# Design review: a minibinder for a Streptomyces SH3b domain-containing protein

The target is an SH3b domain-containing protein from Streptomyces.

Target sequence: MLFGGLVAIAPAASALPAACAKDDTFPIPLKETTTASVNLRKNPGTGSASLGLLAKGTKFSGRCLAAKGGTNWTYGKVLSGANKGRWGWVMWEYLRD

Starting binder: DEKKEKERDVRTNKSMLKQVKEEYEELYKGVLDKKIEELIKKLEEIIELLEEYVENGVPMKIFKEAVTNFQEIVTKILELMEEIKKNQ

All structures here are computed models, and all binding outcomes are predictions rather than measurements.

## Mutant 1

Mutating binder valine 74 to tryptophan enlarges a helix 3 side chain that rests against target Pro27. Relative to the starting design, this makes the predicted interaction much weaker. No reliable bound arrangement emerges, perhaps because the indole is too bulky. Val74 stays.

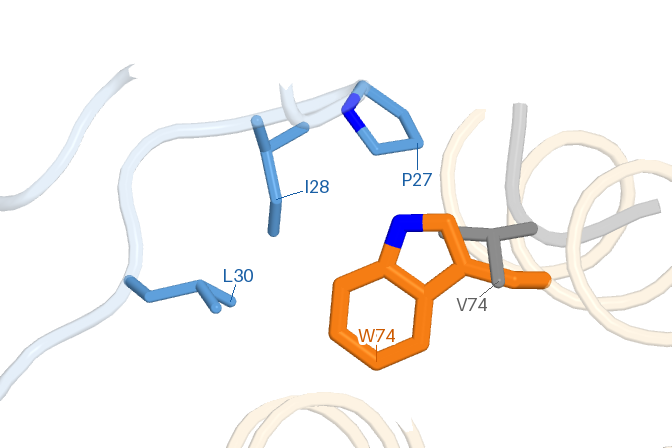
Valine 74 to tryptophan, with the old side chain gray, the new one orange, and target Pro27, Ile28 and Leu30 blue. Only one of the repeated predictions is pictured each time, with dashes for its possible hydrogen bonds; a bond that most other predictions lack is treated as absent in the text.

## Mutant 2

Threonine 12 to tyrosine alters a helix 1 contact with target Phe26 and Leu65. The mutant shows greatly reduced predicted binding and is dropped. Tyrosine also reaches target Leu30, Glu32 and Thr74, but binder Lys64 loses its salt bridge to target Asp24, suggesting that the ring unsettles the fit.

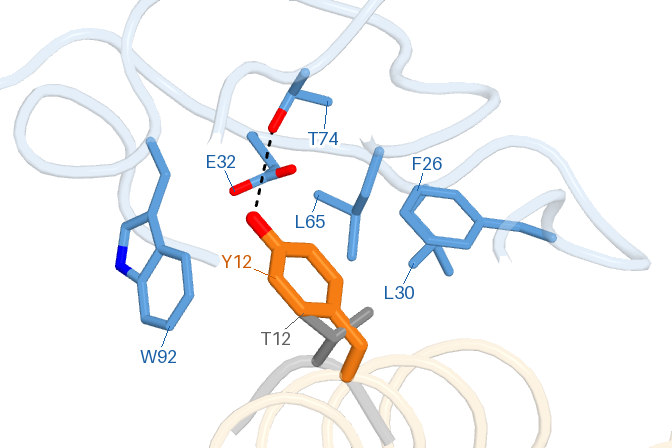
Threonine 12 to tyrosine, among target Phe26, Leu30, Glu32, Leu65 and Thr74.

## Mutant 3

Tyrosine 53 to leucine (helix 2) and methionine 60 to leucine (helix 3) change residues without lasting target contacts. Predicted affinity rises, making this the best design so far. Neither leucine engages the target, so contacts do not explain the gain.

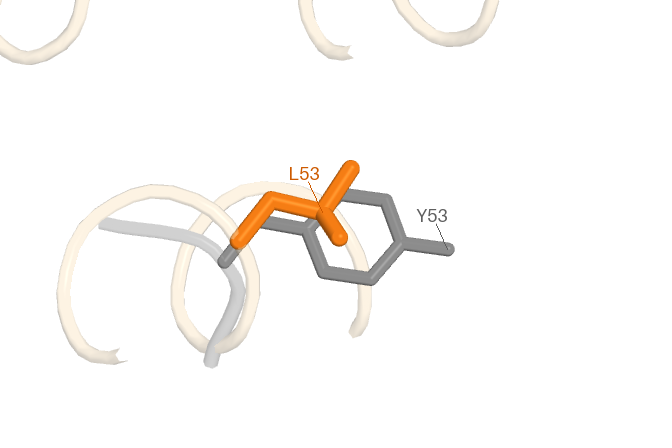
Tyrosine 53 to leucine, with no target residue nearby.

## Mutant 4

Arginine 8 to tyrosine accompanies serine 15 to lysine in helix 1. The arginine pairs with target Asp24 and touches Leu65, Asn72 and Trp92; the serine meets target Leu30 and hydrogen-bonds to Asp97. Together they make the predicted interaction much weaker and are discarded. Lysine forms a salt bridge with target Asp97, but tyrosine lacks arginine's bonds to target Asp24 and Asn72, possibly the greater loss.

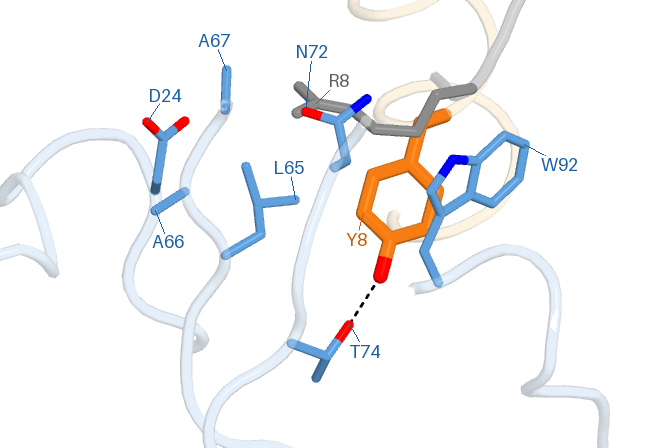
Arginine 8 to tyrosine, near target Asp24, Leu65, Asn72 and Trp92.

## Mutant 5

Tyrosine 28 to lysine changes a noncontacting helix 1 residue, and glutamine 71 to leucine changes a helix 3 contact with target Pro27. The mutant shows essentially unchanged predicted binding and is not retained. The binder shifts and leucine adds target Ile28, with no evident net benefit.

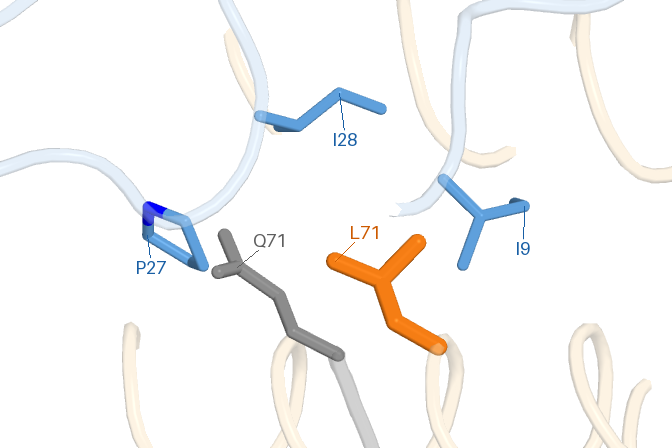
Glutamine 71 to leucine, with the old binder superimposed on the new pose, near target Ile9, Pro27 and Ile28.

## Mutant 6

Threonine 68 to serine and glutamine 71 to lysine affect helix 3, where threonine grazes target Asp23 and glutamine meets target Pro27. Predicted affinity stays about level, and neither is kept. Lysine hydrogen-bonds to the target's Asp23 backbone, while binder Ser15 loses packing against target Asp97; such changes may cancel.

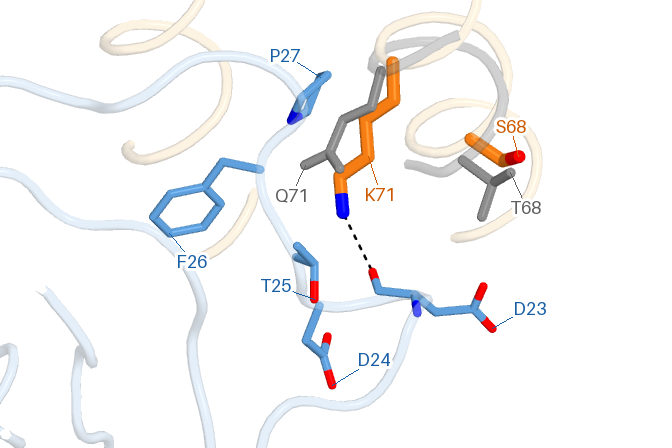
Glutamine 71 to lysine and threonine 68 to serine, beside target Asp23 through Pro27.

## Mutant 7

Glutamine 71 to leucine now changes the contact with target Pro27 on its own. It makes the predicted interaction stronger and is carried forward. Leucine lies against target Asp23 and Pro27, and its hydrocarbon probably suits the proline ring. Tyrosine 28 to lysine may have masked this benefit earlier.

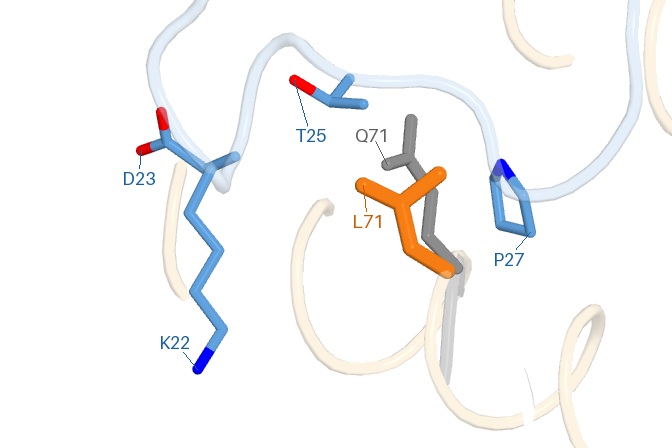
Glutamine 71 to leucine, with the old binder superimposed on the new pose, near target Asp23 and Pro27.

## Mutant 8

Threonine 68 to valine swaps a hydroxyl for a methyl where the binder brushes target Asp23. The mutant shows improved predicted binding and becomes the best design so far. That contact remains marginal, though binder Gln19 regains packing against target Lys31, so the benefit may be indirect.

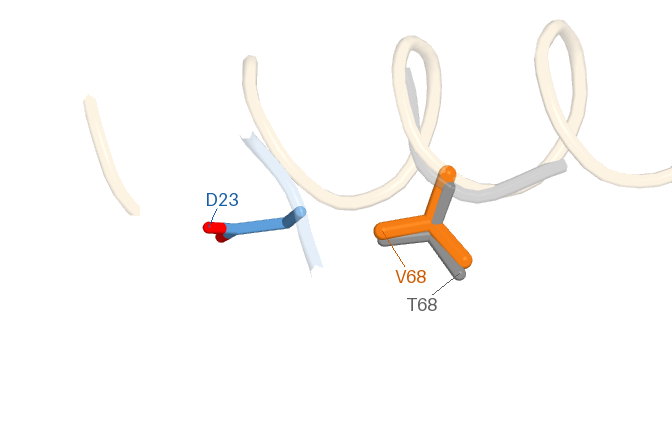
Threonine 68 to valine, beside target Asp23.

## Mutant 9

Glutamate 7 to lysine reverses a helix 1 charge with no regular target partner. Predicted affinity stays about level, and glutamate remains. Lysine finds no partner either, which probably explains the indifference.

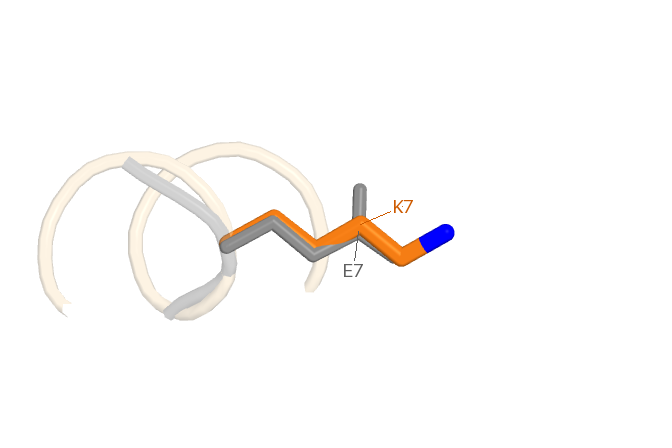
Glutamate 7 to lysine, with no target residue nearby.

## Mutant 10

Glutamate 25 to lysine (helix 1) and methionine 81 to lysine (helix 3) add positive charge outside the interface. They make the predicted interaction neither stronger nor weaker and are set aside. Both lysines appear too remote to contribute.

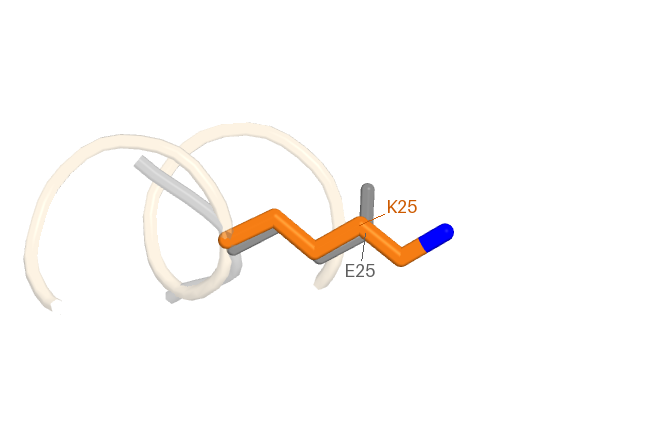
Glutamate 25 to lysine, with no target residue in range.

## Mutant 11

Arginine 11 to tyrosine accompanies glutamine 19 to aspartate in helix 1. Both original residues hydrogen-bond to the target backbone, arginine at Trp92 and Leu95, glutamine at Pro29 and Lys31. The mutant shows sharply reduced predicted binding and is dropped. Its placement is too uncertain to assign contacts; plausibly the replacements cannot reproduce those bonds.

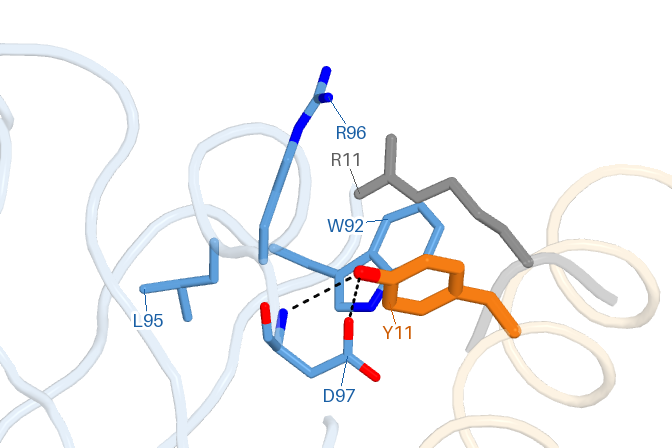
Arginine 11 to tyrosine, near target Trp92, Leu95, Arg96 and Asp97.

## Mutant 12

Methionine 16 to isoleucine and glutamine 19 to phenylalanine alter adjacent turns of helix 1. Methionine covers target Phe26, Pro27, Ile28 and Leu30, beside glutamine's backbone bonds. Predicted affinity falls steeply, and neither is kept. Isoleucine misses target Pro27, while phenylalanine touches only target Ile28 and cannot form those bonds. Either loss could be responsible.

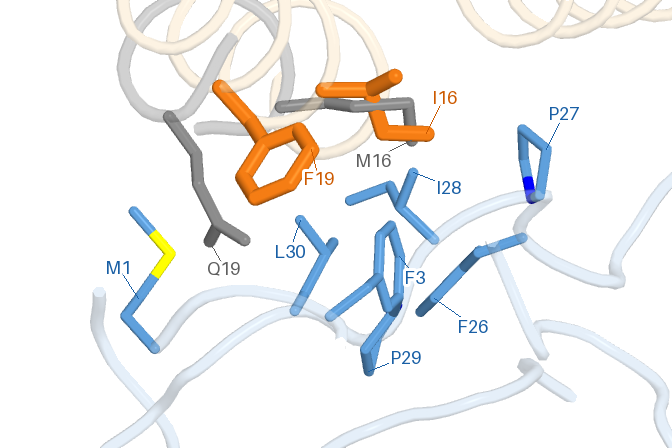
Methionine 16 to isoleucine and glutamine 19 to phenylalanine, against target Phe26 through Leu30.

## Mutant 13

Lysine 64 to arginine and leucine 78 to alanine change helix 3, where lysine pairs with target Asp24 and leucine covers target Pro27 and Ile28. They leave the predicted interaction about as strong and are not adopted. Arginine keeps the salt bridge and bonds to the target's Asp23 backbone, possibly offsetting alanine's diminished packing.

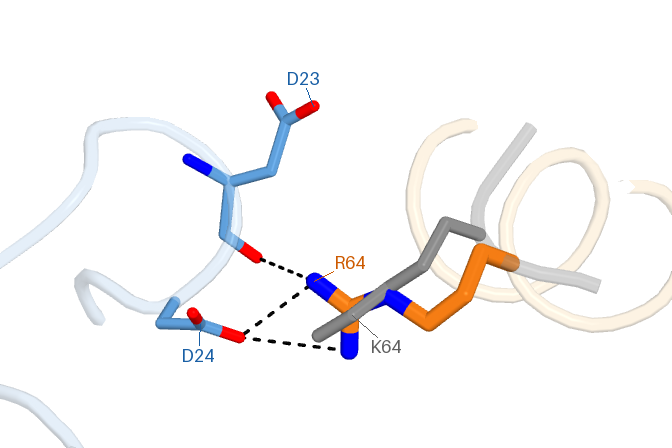
Lysine 64 to arginine, beside target Asp23 and Asp24.

## Mutant 14

Leucine 53 to tyrosine and leucine 71 to glutamine restore two starting residues; only binder Leu71 touches the target, at Asp23 and Pro27. The mutant shows reduced predicted binding, so both leucines stay. Glutamine hydrogen-bonds to the target's Asp23 backbone, apparently too little to compensate for the paired reversal.

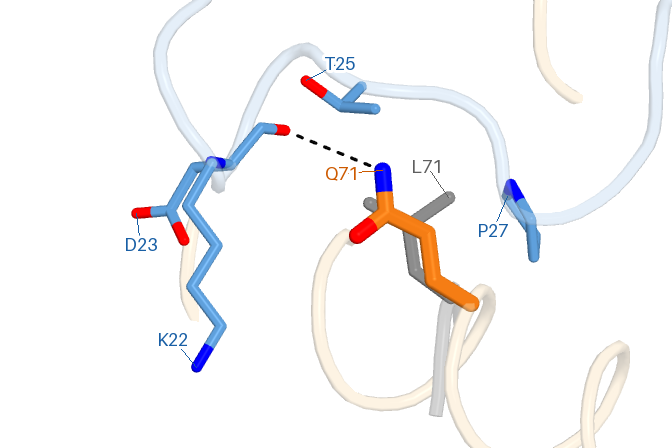
Leucine 71 to glutamine, near target Asp23 and Pro27.

## Mutant 15

Threonine 75 to isoleucine enlarges a helix 3 residue that skims target Pro27. Predicted affinity falls, and threonine stays. Isoleucine packs against that proline, but binder Thr12 loses a hydrogen bond to target Trp92 and binder Gln19 its packing against target Lys31. The added bulk may disturb how helix 1 sits.

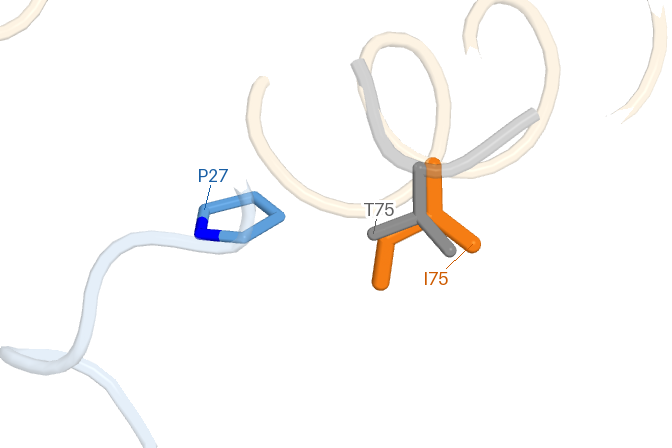
Threonine 75 to isoleucine, beside target Pro27.

## Mutant 16

Threonine 12 to methionine and glutamine 19 to methionine replace residues that hydrogen-bond to target Trp92 and the target backbone, respectively. They make the predicted interaction much weaker and are discarded. The binder shifts, and both methionines touch the target without those bonds, suggesting that packing alone is insufficient here.

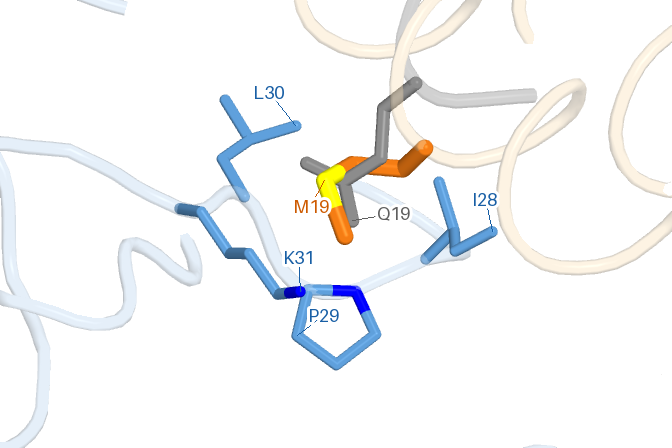
Glutamine 19 to methionine, beside target Ile28 through Lys31.

## Mutant 17

Lysine 4 to serine accompanies valine 74 to tyrosine. The lysine, in helix 1, bonds to target Glu93 and the Gly70 backbone; the valine meets target Pro27. The mutant shows greatly reduced predicted binding and is dropped. Serine bonds to target Asn72 instead, and tyrosine covers target Pro27 and Ile28, which binder Met16 loses. Crowding would fit the tryptophan result, though losing the lysine may also matter.

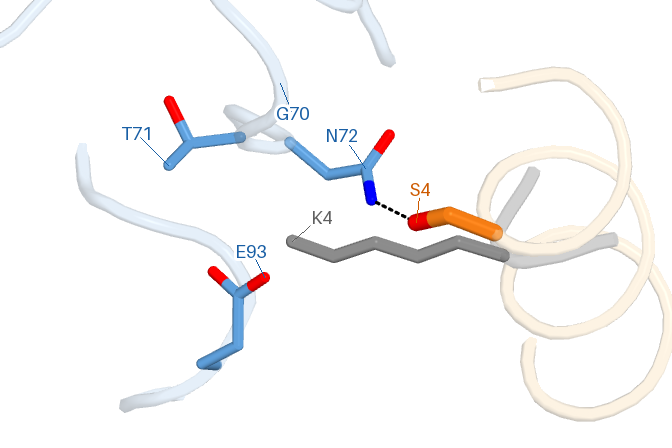
Lysine 4 to serine, near target Gly70, Asn72 and Glu93.

## Mutant 18

Aspartate 1 to asparagine neutralizes a noncontacting side chain at the binder's tip. Predicted affinity stays about level, probably because asparagine is equally unengaged. Aspartate remains.

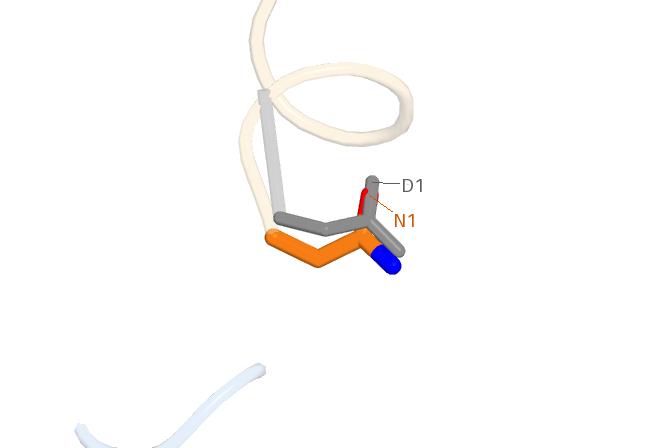
Aspartate 1 to asparagine, with no target residue nearby.

## What the predictions favor

The best design overall carries tyrosine 53 to leucine, methionine 60 to leucine, threonine 68 to valine and glutamine 71 to leucine. It is predicted to bind far better than the start, with a confidently modeled interface.

Final binder: DEKKEKERDVRTNKSMLKQVKEEYEELYKGVLDKKIEELIKKLEEIIELLEELVENGVPLKIFKEAVVNFLEIVTKILELMEEIKKNQ

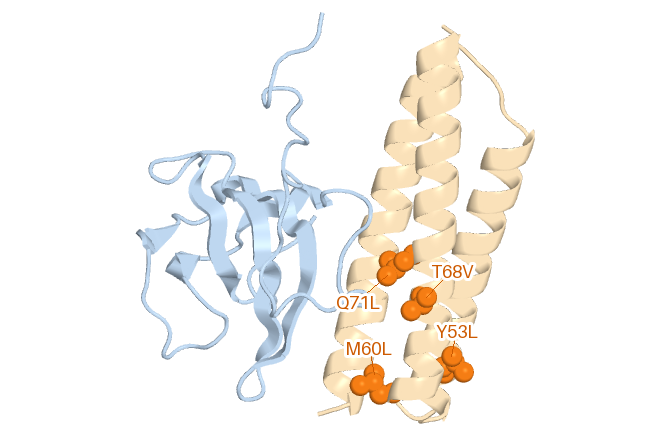
The final complex, with the target pale blue, the binder pale orange and the mutated side chains as orange spheres.

The predictions favor preserving the binder's helix 1: Arg8 for its salt bridge to target Asp24, Arg11 and Gln19 for hydrogen bonds to the target backbone, small polar Thr12 and Ser15, flexible Met16 over the hydrophobic loop, and Lys4 opposite target Glu93. Except for Thr12, this evidence comes from paired mutations, so individual contributions remain uncertain.

On the binder's helix 3, they favor modest aliphatic side chains, with Leu71 and Val74 against target Pro27 and Val68 near target Asp23. Lysine or arginine at binder position 64 can pair with target Asp24, and binder Leu53 and Leu60 help jointly from outside the interface. The predictions argue against aromatic rings at binder positions 12 and 74, isoleucine at 75, and trading helix 1's hydrogen bonds for hydrophobic bulk.